The target was a VWA domain-containing protein from Nitrobacteraceae.

Target sequence: MSRDPLPPKYPADPSVCRSTSLGGNAPLPDVKPSTASDIAAFVAKARAMSPYAAGSRGRLMFALDATMSRQPTWDMACALQADMFREAAAIGSLDIRLTYYRGPNECRSSGWISDSKKLARLMSTIDCRSGDTQIGKVLSHARSEAVESGIKAVVFVGDAMEESADDLCATAGELGLLKIPVFMFQEGRDATAEKTFRDIARLTGGAWCRFDPGAAAQLRELLRAAAAYAAGGRDALRRLSTASATQLLGQMKVAP

Starting binder sequence: GREERRRKRRRRRELKEAVQALMDATDDDSIAELPFYPVRDDPDDFDEDDEELYRRVLRALAAL

Structure prediction before any mutation:
Amino acid sequence: MSRDPLPPKYPADPSVCRSTSLGGNAPLPDVKPSTASDIAAFVAKARAMSPYAAGSRGRLMFALDATMSRQPTWDMACALQADMFREAAAIGSLDIRLTYYRGPNECRSSGWISDSKKLARLMSTIDCRSGDTQIGKVLSHARSEAVESGIKAVVFVGDAMEESADDLCATAGELGLLKIPVFMFQEGRDATAEKTFRDIARLTGGAWCRFDPGAAAQLRELLRAAAAYAAGGRDALRRLSTASATQLLGQMKVAP
Amino acid sequence: GREERRRKRRRRRELKEAVQALMDATDDDSIAELPFYPVRDDPDDFDEDDEELYRRVLRALAAL
């Protein structure tokens, strides 16, 4: 039916080849890498990723506070993550990187997961353990992943905030400059957490949402909307047209 | 110093790649937390816990 596809344009295109001559690979052994060159490569990468190109993979960090004492919240997140993959499949493809923290100092990350059954199995191996929040590690990890792997968004689920709000907001500001929205899903009604979670959402250009297991249908639609954004940007979220998509869009204003 | 930090950065990258490979290769629940690597305050750090995880991940890959 169609003609043979044109031979792929091998990266004789300097912009494609040149973009890998630095950053992602081992730097020269001695003298430091060129800082100006690294900055230029970063800017070029950011521009090439905006708006989302056809066929690009959506990459989402799914970050969970595993210090919560309520296993049902973890089970709900595990059940609803499949809806994120399902929604993104209509737009393109989605990879999820699971990040969680628990106990006094444990913060861990998976590799990229493209299959909801595998994500569910990995989540089932994680027990919740009491400990302080480690939101800063999540945000710093997201900042590193923005440079290394091109994540598009973060979904964070938690109920508490026990860190320096100023430090968290500083890192959130950096994510905002990188155009990485963080969707902050808060369980419970802790007012101190809410204030900081809303600030993180605003500074990153994301949104704050209630994580309410008693309203599973609404929560499902909000997670679908976040996944649609990760897979296809604001245009995909706008096309979704649900009340949940409208809620996210209404909060996702870039503050200069 | 500097050479040591370069080695640690390379080792951490190798760990992440091994974790990815294991996760891609199997659905076996017996490897529990092996498909996860620690998030470090210093993203270039690599300590003996990382080394032990790396060895366990490689052993799991070899058994497939």
């Amino acid at each position: 039916m169609s003609r043979d596809p044109l031979p792929p344009k091998y990266p004789a295109d300097p912009s494609v080849c040149r973009s890998t001559s630095l950053g992602g690979n081992a730097p020269l052994p001695d003298v430091k890498p060129s800082t100006a060159s690294d900055i230029a490569a970063f800017v070029a990468k950011a521009r090439a990723m905006s708006p989302y190109a056809a066929g690009s993979r959506g990459r989402l960090m799914f970050a969970l506070d595993a210090t919560m004492s309520r296993q049902p919240t973890w089970d709900m997140a595990c059940a609803l993550q499949a809806d994120m993959f399902r929604e993104a499949a209509a737009i393109g493809s989605l990879d999820i990187r699971l990040t969680y923290y628990r106990g006094p100092n444990e913060c861990r990350s998976s590799g990229w997961i493209s299959d909801s059954k595998k994500l569910a199995r990995l989540m089932s191996t994680i027990d919740c353990r009491s400990g302080d929040t480690q939101i800063g590690k999540v945000l710093s990890h997201a900042r590193s992943e923005a440079v290394e792997s091109g994540i598009k968004a973060v979904v964070f689920v938690g109920d508490a905030m026990e860190e320096s709000a100023d430090d968290l907001c500083a890192t959130a500001g950096e994510l905002g400059l990188l155009k990485i929205p963080v969707f902050m899903f808060q369980e419970g009604r802790d007012a101190t957490a809410e204030k900081t979670f809303r600030d993180i959402a605003r500074l990153t250009g994301g949104a704050w949402c209630r994580f309410d297991p008693g309203a599973a249908a609404q929560l499902r639609e909000l997670l679908r909307a976040a996944a649609a954004y990760a897979a296809g940007g604001r245009d995909a979220l706008r096309r979704l047209s649900t009340a949940s998509a409208t809620q996210l869009l209404g909060q996702m204003k870039v503050a200069p | 110093g500097r050479e040591e930090r370069r080695r640690k950065r390379r080792r951490r990258r190798e760990l992440k790649e091994a974790v990815q490979a294991l996760m891609d290769a199997t659905d076996d629940d017996s490897i529990a937390e092996l498909p996860f690597y620690p998030v470090r305050d210093d993203p270039d750090d690599f300590d003996e816990d990382d080394e032990e995880l790396y060895r366990r991940v490689l052993r799991a890959l070899a058994a497939l």

All structures and binding outcomes described here were predicted by computation, and none was measured in an experiment.

The first design carried Ala32→Leu + Glu33→Arg, and by the model's reckoning it was as good a binder as the starting one. In the binder's loop, Ala32 had only grazed the target's Thr125, and Glu33 had sat near the like charge of the target's Glu106. With the binder repositioned, Leu32 lay against the target's Arg121 and Leu122, and Arg33 against Thr125. Neither edit was kept.

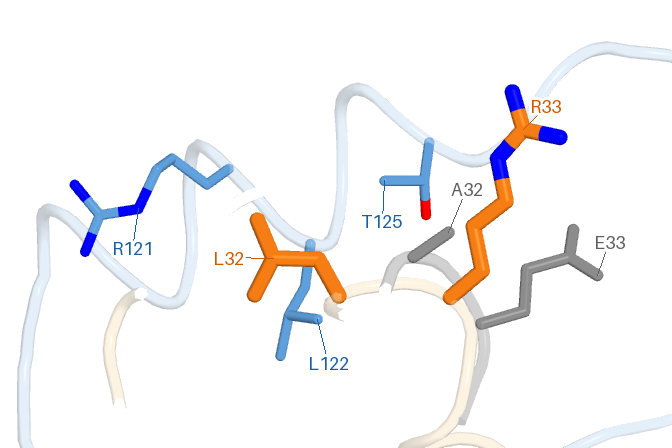
Ala32→Leu + Glu33→Arg near the target's Arg121, Leu122 and Thr125, with the old binder laid onto the new pose; old side chains are gray, new ones orange and target residues blue. Throughout, dashed lines are the polar contacts of just the one model drawn; the text follows the consensus of the predictions, so the two can differ.

The Met23→Phe design, the prediction suggested, might well bind as tightly as the starting binder. From the binder's first helix, Met23 had rested on the target's Gly111, Trp112, Ile113 and Leu122. The ring exchanged Trp112 for Ser110 and kept the backbone hydrogen bond to the target's Lys118. Elsewhere, the binder's Tyr37 gained a hydrogen bond to the target's Arg97, while its Pro35 left Leu122. These exchanges apparently balanced, and methionine stayed.

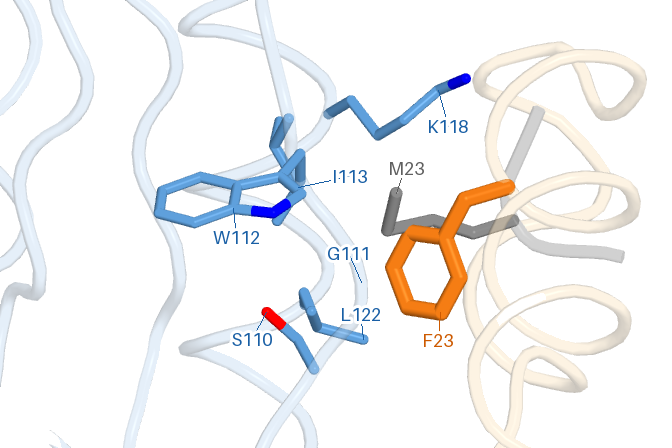
Met23→Phe among the target's Ser110, Gly111, Trp112, Ile113, Lys118 and Leu122.

According to the prediction, Glu33→His + Leu53→Gly bound far worse than the starting binder, still the best design so far. The complex could not be modelled with confidence, so no new contacts could be read. Leu53, in the binder's second helix, had scarcely reached the target's Arg108. A flexible glycine there may have destabilized the helix, but its effect could not be separated from that of His33.

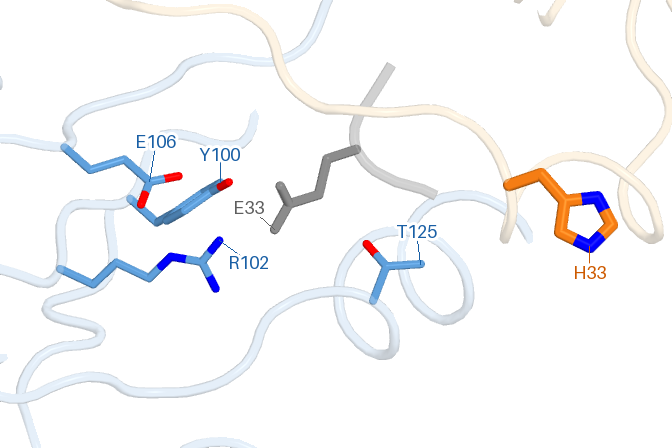
Glu33→His, laid onto the earlier design's pose, near the target's Tyr100, Arg102, Glu106 and Thr125.

With Arg9→Lys + Met23→Gln, the complex was predicted to hold together more tightly than the starting one. Binder position 9 made no lasting contact as either residue. Gln23 kept methionine's contacts with the target's Gly111, Leu122 and Lys118, and added hydrogen bonds to the backbone of Gly111 and Trp112. An amide can satisfy exposed backbone groups that methionine mostly just covers, making Gln23 the likelier contributor, though it was not tested alone. Both edits were carried forward in the new best design so far.

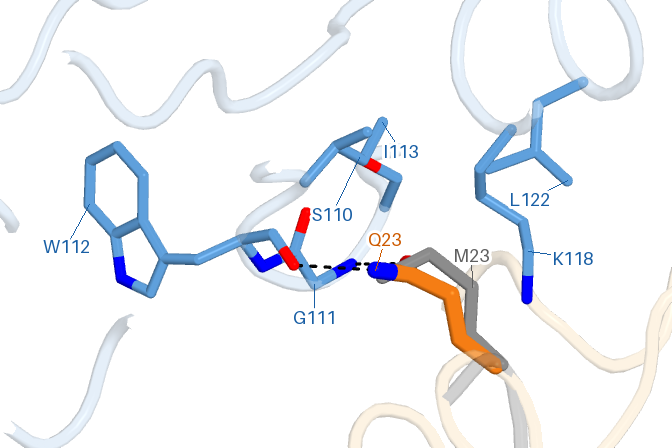
Met23→Gln beside the target's Ser110 to Ile113, Lys118 and Leu122, with the old binder laid onto the new pose.

By the model's reckoning, Glu17→Asn + Asp24→Thr made a weaker binder than the best design so far. Both residues lay in the binder's first helix, at the fringe of the interface. Asn17 lost slight contacts with the target's Val43 and Arg47, and Thr24 still brushed Lys118 but no longer Trp112. Nearby, the binder's Gln23 left the target's Leu122, and its Asp27 lost a salt bridge to Lys118. These indirect losses may explain the decline.

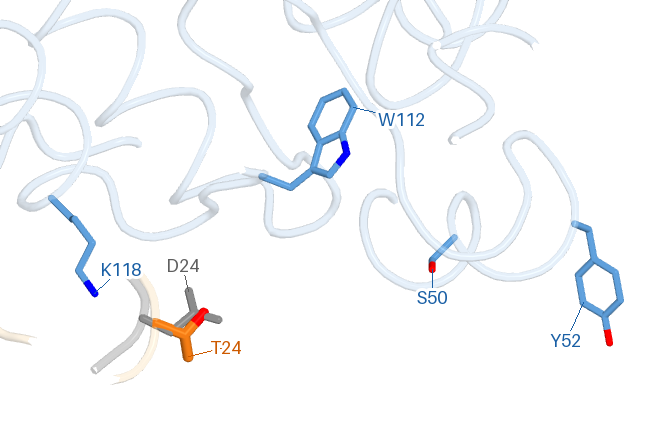
Asp24→Thr near the target's Ser50, Tyr52, Trp112 and Lys118.

Ala18→Phe + Asp24→Glu was also expected to bind less tightly than the best design so far. In an altered pose, the binder's Phe18 settled on the target's Ile39, Ala40 and Val43, where alanine had only skimmed Val43, and Glu24 paired with the target's Arg47. The binder's Asp41, Leu58 and Leu61 gained contacts too, but its Asp27 again lost the salt bridge to Lys118. Reaching for the new hydrophobic patch may have compromised the original site.

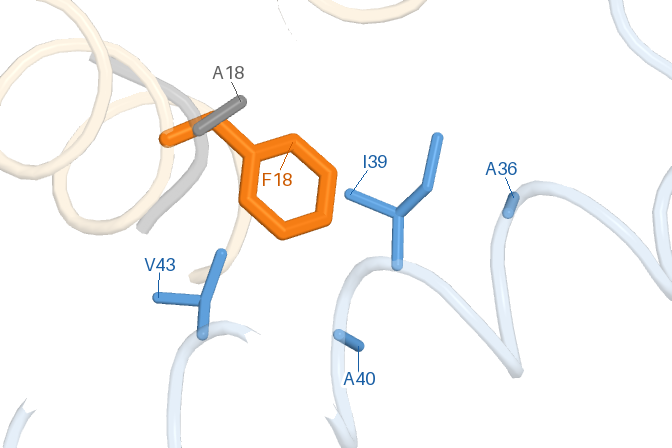
Ala18→Phe by the target's Ala36, Ile39, Ala40 and Val43, with the old binder laid onto the new pose.

According to the prediction, the single edit Gln20→Arg bound far worse than the best design so far. From the binder's first helix, Gln20 had lain against the target's Gly111 and Trp112 and hydrogen-bonded to the backbone of Trp112. Arginine found no stable partner, and the binder moved. The longer, charged side chain evidently could not reproduce the amide's close fit to this target loop.

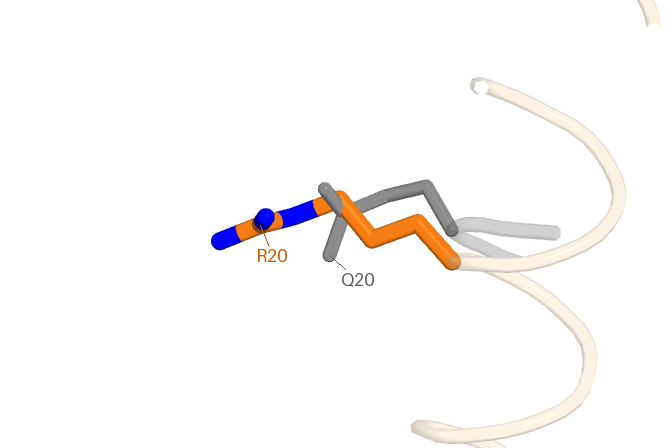
Gln20→Arg, with the old binder laid onto the new pose and no target residue near enough to be drawn.

The modelled complex with Glu17→Met + Ala18→Ile was about as tight as that of the best design so far. The original binder residues had made only glancing contacts, both with the target's Val43 and Glu17 also with Arg47. Neither replacement engaged the target consistently, so the added hydrophobic surface seemed to go unused. The edits were dropped.

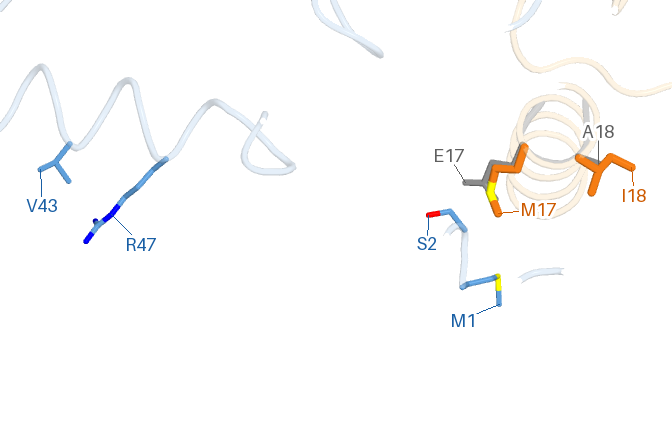
Glu17→Met + Ala18→Ile near the target's Met1, Ser2, Val43 and Arg47.

By the model's reckoning, Arg55→Glu was as good a binder as the best design so far. This position in the binder's second helix had no persistent contact with the target before or after, which probably explains why even a charge reversal was tolerated. Arginine stayed.

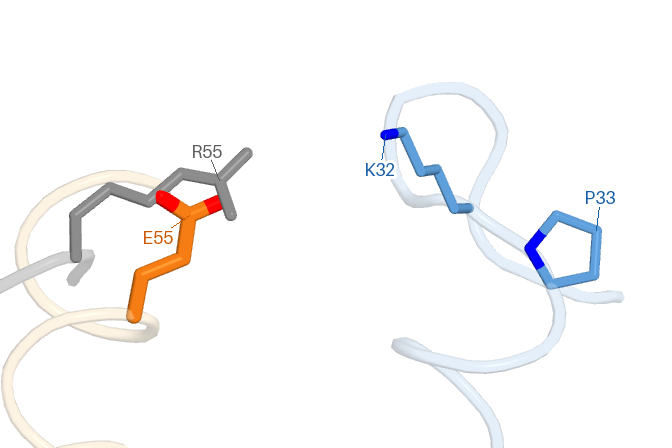
Arg55→Glu with the target's Lys32 and Pro33.

Taken alone, Pro35→Phe was predicted to bind more tightly than the best design so far. Both residues at this binder loop position rested on the target's Leu122, but phenylalanine offers a broader hydrophobic face and frees the backbone from proline's ring. The pose adjusted, and the binder's Tyr37 gained a hydrogen bond to the target's Arg97. Better coverage of Leu122 or a better-seated loop could account for the gain. Phe35 joined Lys9 and Gln23 in the new best design so far.

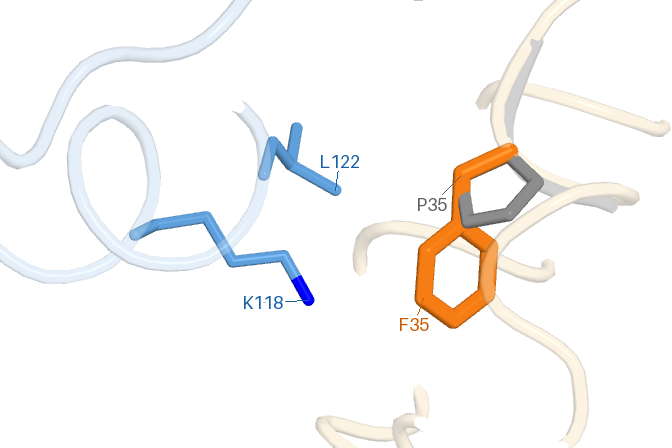
Pro35→Phe beside the target's Lys118 and Leu122.

According to the prediction, Thr26→Val + Asp41→Tyr bound about as well as the best design so far. Binder position 26 hydrogen-bonded to the target's Lys118 through its backbone, which valine preserved. Where Asp41 had just reached the target's Lys137, tyrosine lay against Gly136 and Lys137 and made a backbone hydrogen bond with Ser140, in a shifted pose. The extra contacts brought no evident benefit, and the edits were set aside.

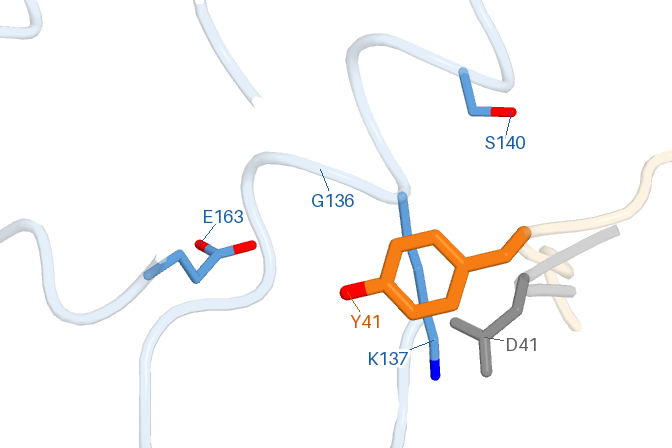
Asp41→Tyr near the target's Gly136, Lys137, Ser140 and Glu163.

The complex with Asp24→Glu + Tyr37→Phe was computed to be about as tight as that of the best design so far. The pose changed, and the binder's Glu24 lacked even aspartate's light touch on the target's Trp112. Without the hydroxyl, the binder's Phe37 lay against the target's Arg97 instead of hydrogen-bonding to it, while keeping its contact with His141 and its backbone pairing with Ser109. The hydroxyl thus appeared dispensable. Neither edit was retained.

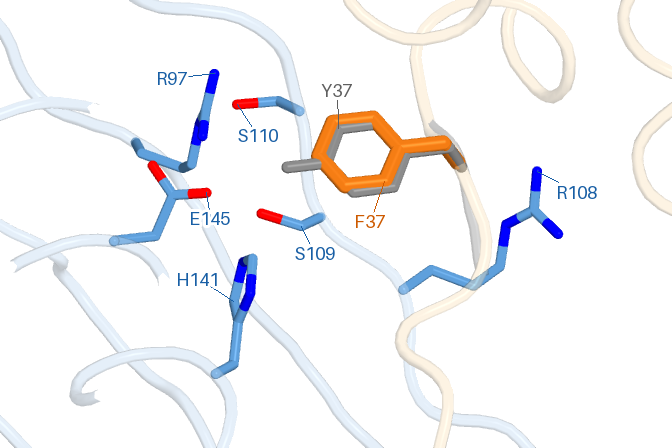
Tyr37→Phe among the target's Arg97, Arg108, Ser109, Ser110, His141 and Glu145.

By the model's reckoning, Phe36→Tyr + Leu53→Gln matched the best design so far without surpassing it. The binder's Phe36 had occupied a pocket lined by the target's Leu98, Tyr100, Arg108, Ser109, Ser110, Leu122 and Ile126. Tyrosine filled the same pocket in an adjusted pose, gaining a hydrogen bond to the backbone of Leu122 while its own backbone lost one to Arg108, perhaps an even trade. Binder position 53 remained in marginal contact with Arg108.

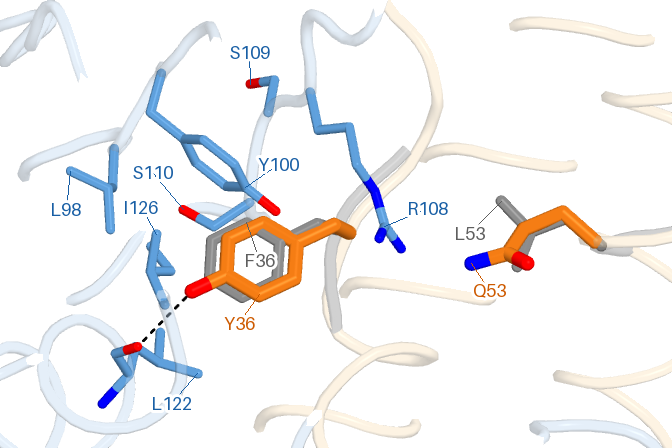
Phe36→Tyr + Leu53→Gln with the target's Leu98, Tyr100, Arg108 to Ser110, Leu122 and Ile126, the old binder laid onto the new pose.

Taken alone, Tyr37→Thr might well bind as tightly as the best design so far, the model indicated. Threonine gave up the contacts with the target's Arg97 and His141, the pose moved, and the binder's Val39 slipped off the target's Lys137. The backbone hydrogen bond to Ser109, in a target strand, survived as it had with phenylalanine. That pairing seemed to matter more than the ring, though tyrosine was kept.

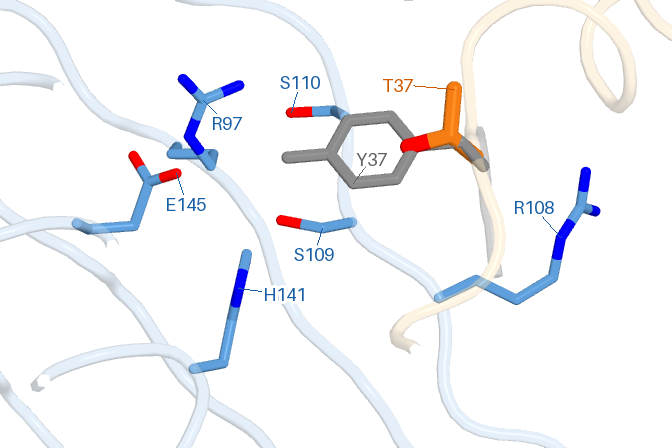
Tyr37→Thr among the target's Arg97, Arg108, Ser109, Ser110, His141 and Glu145.

According to the prediction, Gln20→Phe + Phe36→Gly bound far worse than the best design so far. The binder's Phe20 lay against the target's Arg97, Ser110 and Gly111, without the hydrogen bond to Trp112. Gly36 vacated the pocket, retaining only its backbone hydrogen bond to Arg108. As the binder shifted, its Gln23, Tyr37 and Pro43 lost their respective contacts with the target's Leu122, Arg97 and Ser144. The result with Arg20 made the loss of Gln20 a plausible cause, but glycine may also have loosened the loop.

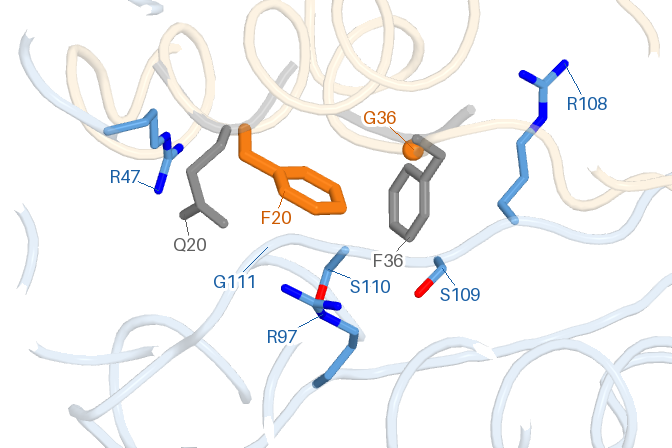
Gln20→Phe + Phe36→Gly near the target's Arg47, Arg97 and Arg108 to Gly111, with the old binder laid onto the new pose.

The complex with Gln23→Ala + Phe36→Leu was predicted to be about as tight as that of the best design so far. The binder's Ala23 retained only the backbone hydrogen bond to the target's Lys118. In a changed pose, Leu36 still reached the target's Tyr100, Arg108, Ser110, Leu122 and Ile126, but not Leu98 or Ser109, and it lost the hydrogen bond to Arg108. The contacts did not explain why so much could be spared, but Gln23 was apparently not essential in this setting. Neither edit was adopted.

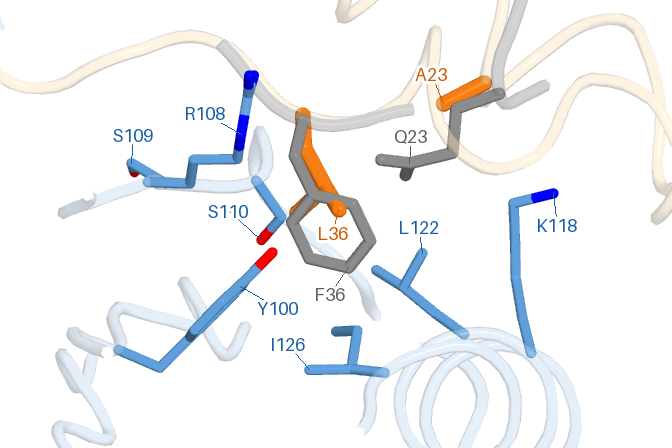
Gln23→Ala + Phe36→Leu with the target's Tyr100, Arg108 to Ser110, Lys118, Leu122 and Ile126.

By the model's reckoning, Phe36→Ser was as good a binder as the best design so far. Serine left most of the pocket but kept the backbone hydrogen bond to the target's Arg108 and added another to that residue. The binder resettled, with its Pro38 meeting Arg108, its Gln23 moving from the target's Leu122 to Ile113, and its Tyr37 releasing Arg97. The new contacts may have offset the missing ring, but gave no reason to replace it.

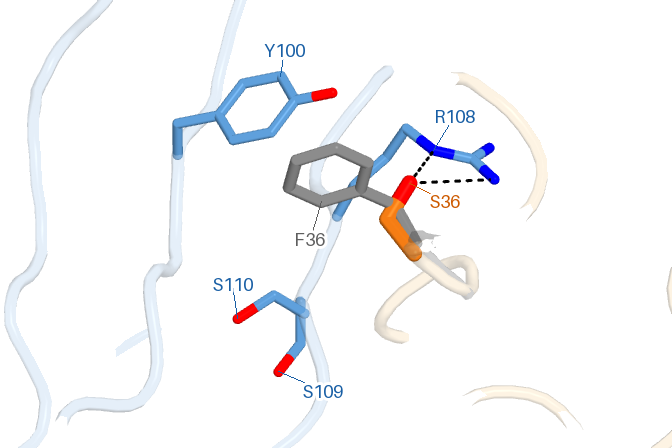
Phe36→Ser by the target's Tyr100, Arg108, Ser109 and Ser110, with the old binder laid onto the new pose.

Taken alone, Phe36→Ala was likewise expected to bind about as tightly as the best design so far. Alanine touched only the target's Arg108 and kept the backbone hydrogen bond to it. The binder's Gln23 again traded Leu122 for Ile113, and its Tyr37 again released Arg97. Since alanine has no hydroxyl, serine's extra bond was probably not what had made a small residue tolerable. Filling the pocket seemed optional, which pointed further toward position 20 in the Gln20→Phe + Phe36→Gly result, without clearing glycine.

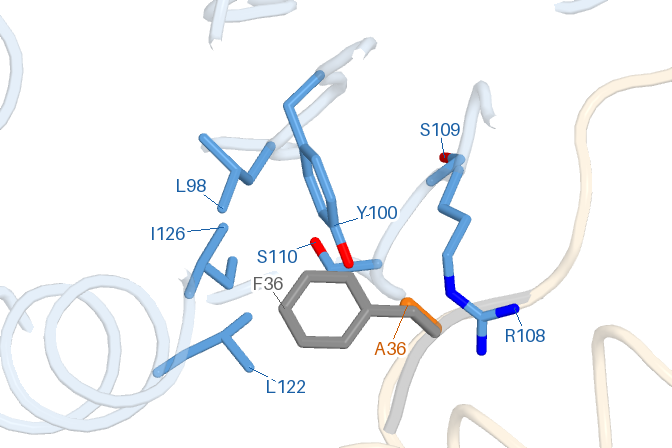
Phe36→Ala with the target's Leu98, Tyr100, Arg108 to Ser110, Leu122 and Ile126.

The best design overall therefore carried Arg9→Lys + Met23→Gln + Pro35→Phe. It was predicted to bind far better than the starting binder, with a confidently modelled interface.

Final binder sequence: GREERRRKKRRRRELKEAVQALQDATDDDSIAELFFYPVRDDPDDFDEDDEELYRRVLRALAAL

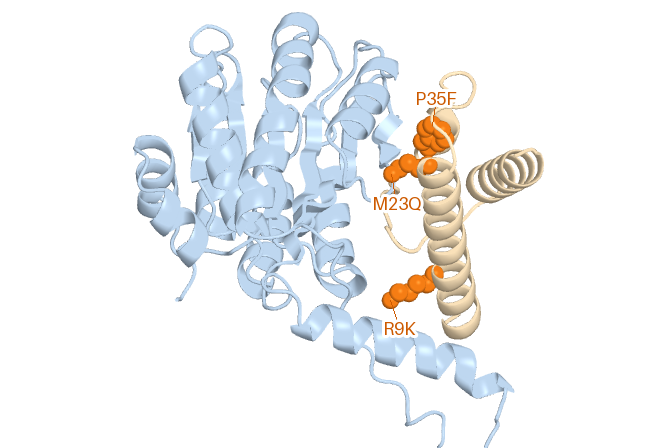
The whole final complex, with the target in pale blue, the binder in pale orange and the side chains that differ from the start as orange spheres.

For this target, the predictions favored a binder that met exposed backbone with both a helix and an extended loop. On the helix, the clearest preference was for glutamine at position 20, hydrogen-bonded to the backbone of the target's Trp112. Glutamine at 23 suited the same target loop, though phenylalanine and, alongside another edit, alanine were tolerated. In the binder's loop, phenylalanine was preferred to proline at 35, against the target's Leu122, while Tyr37 and Val39 paired backbone to backbone with the target's Ser109 and Cys107. Position 36 accepted aromatic, aliphatic and small side chains despite its many contacts, and 37 did not need a ring. Complementary charges bordered the final interface, with the binder's Asp27 facing the target's Lys118 and Arg121, and its Lys16 facing Glu145 and Glu148.

The predictions argued most clearly against replacing Gln20, and also disfavored edits that cost Asp27 its salt bridge. Glycine at 36 or 53 warranted caution, although each was seen only with a second edit. Extra hydrophobic bulk at binder positions 17, 18, 32 and 41 brought no predicted gain in the combinations tried, even where it added contacts.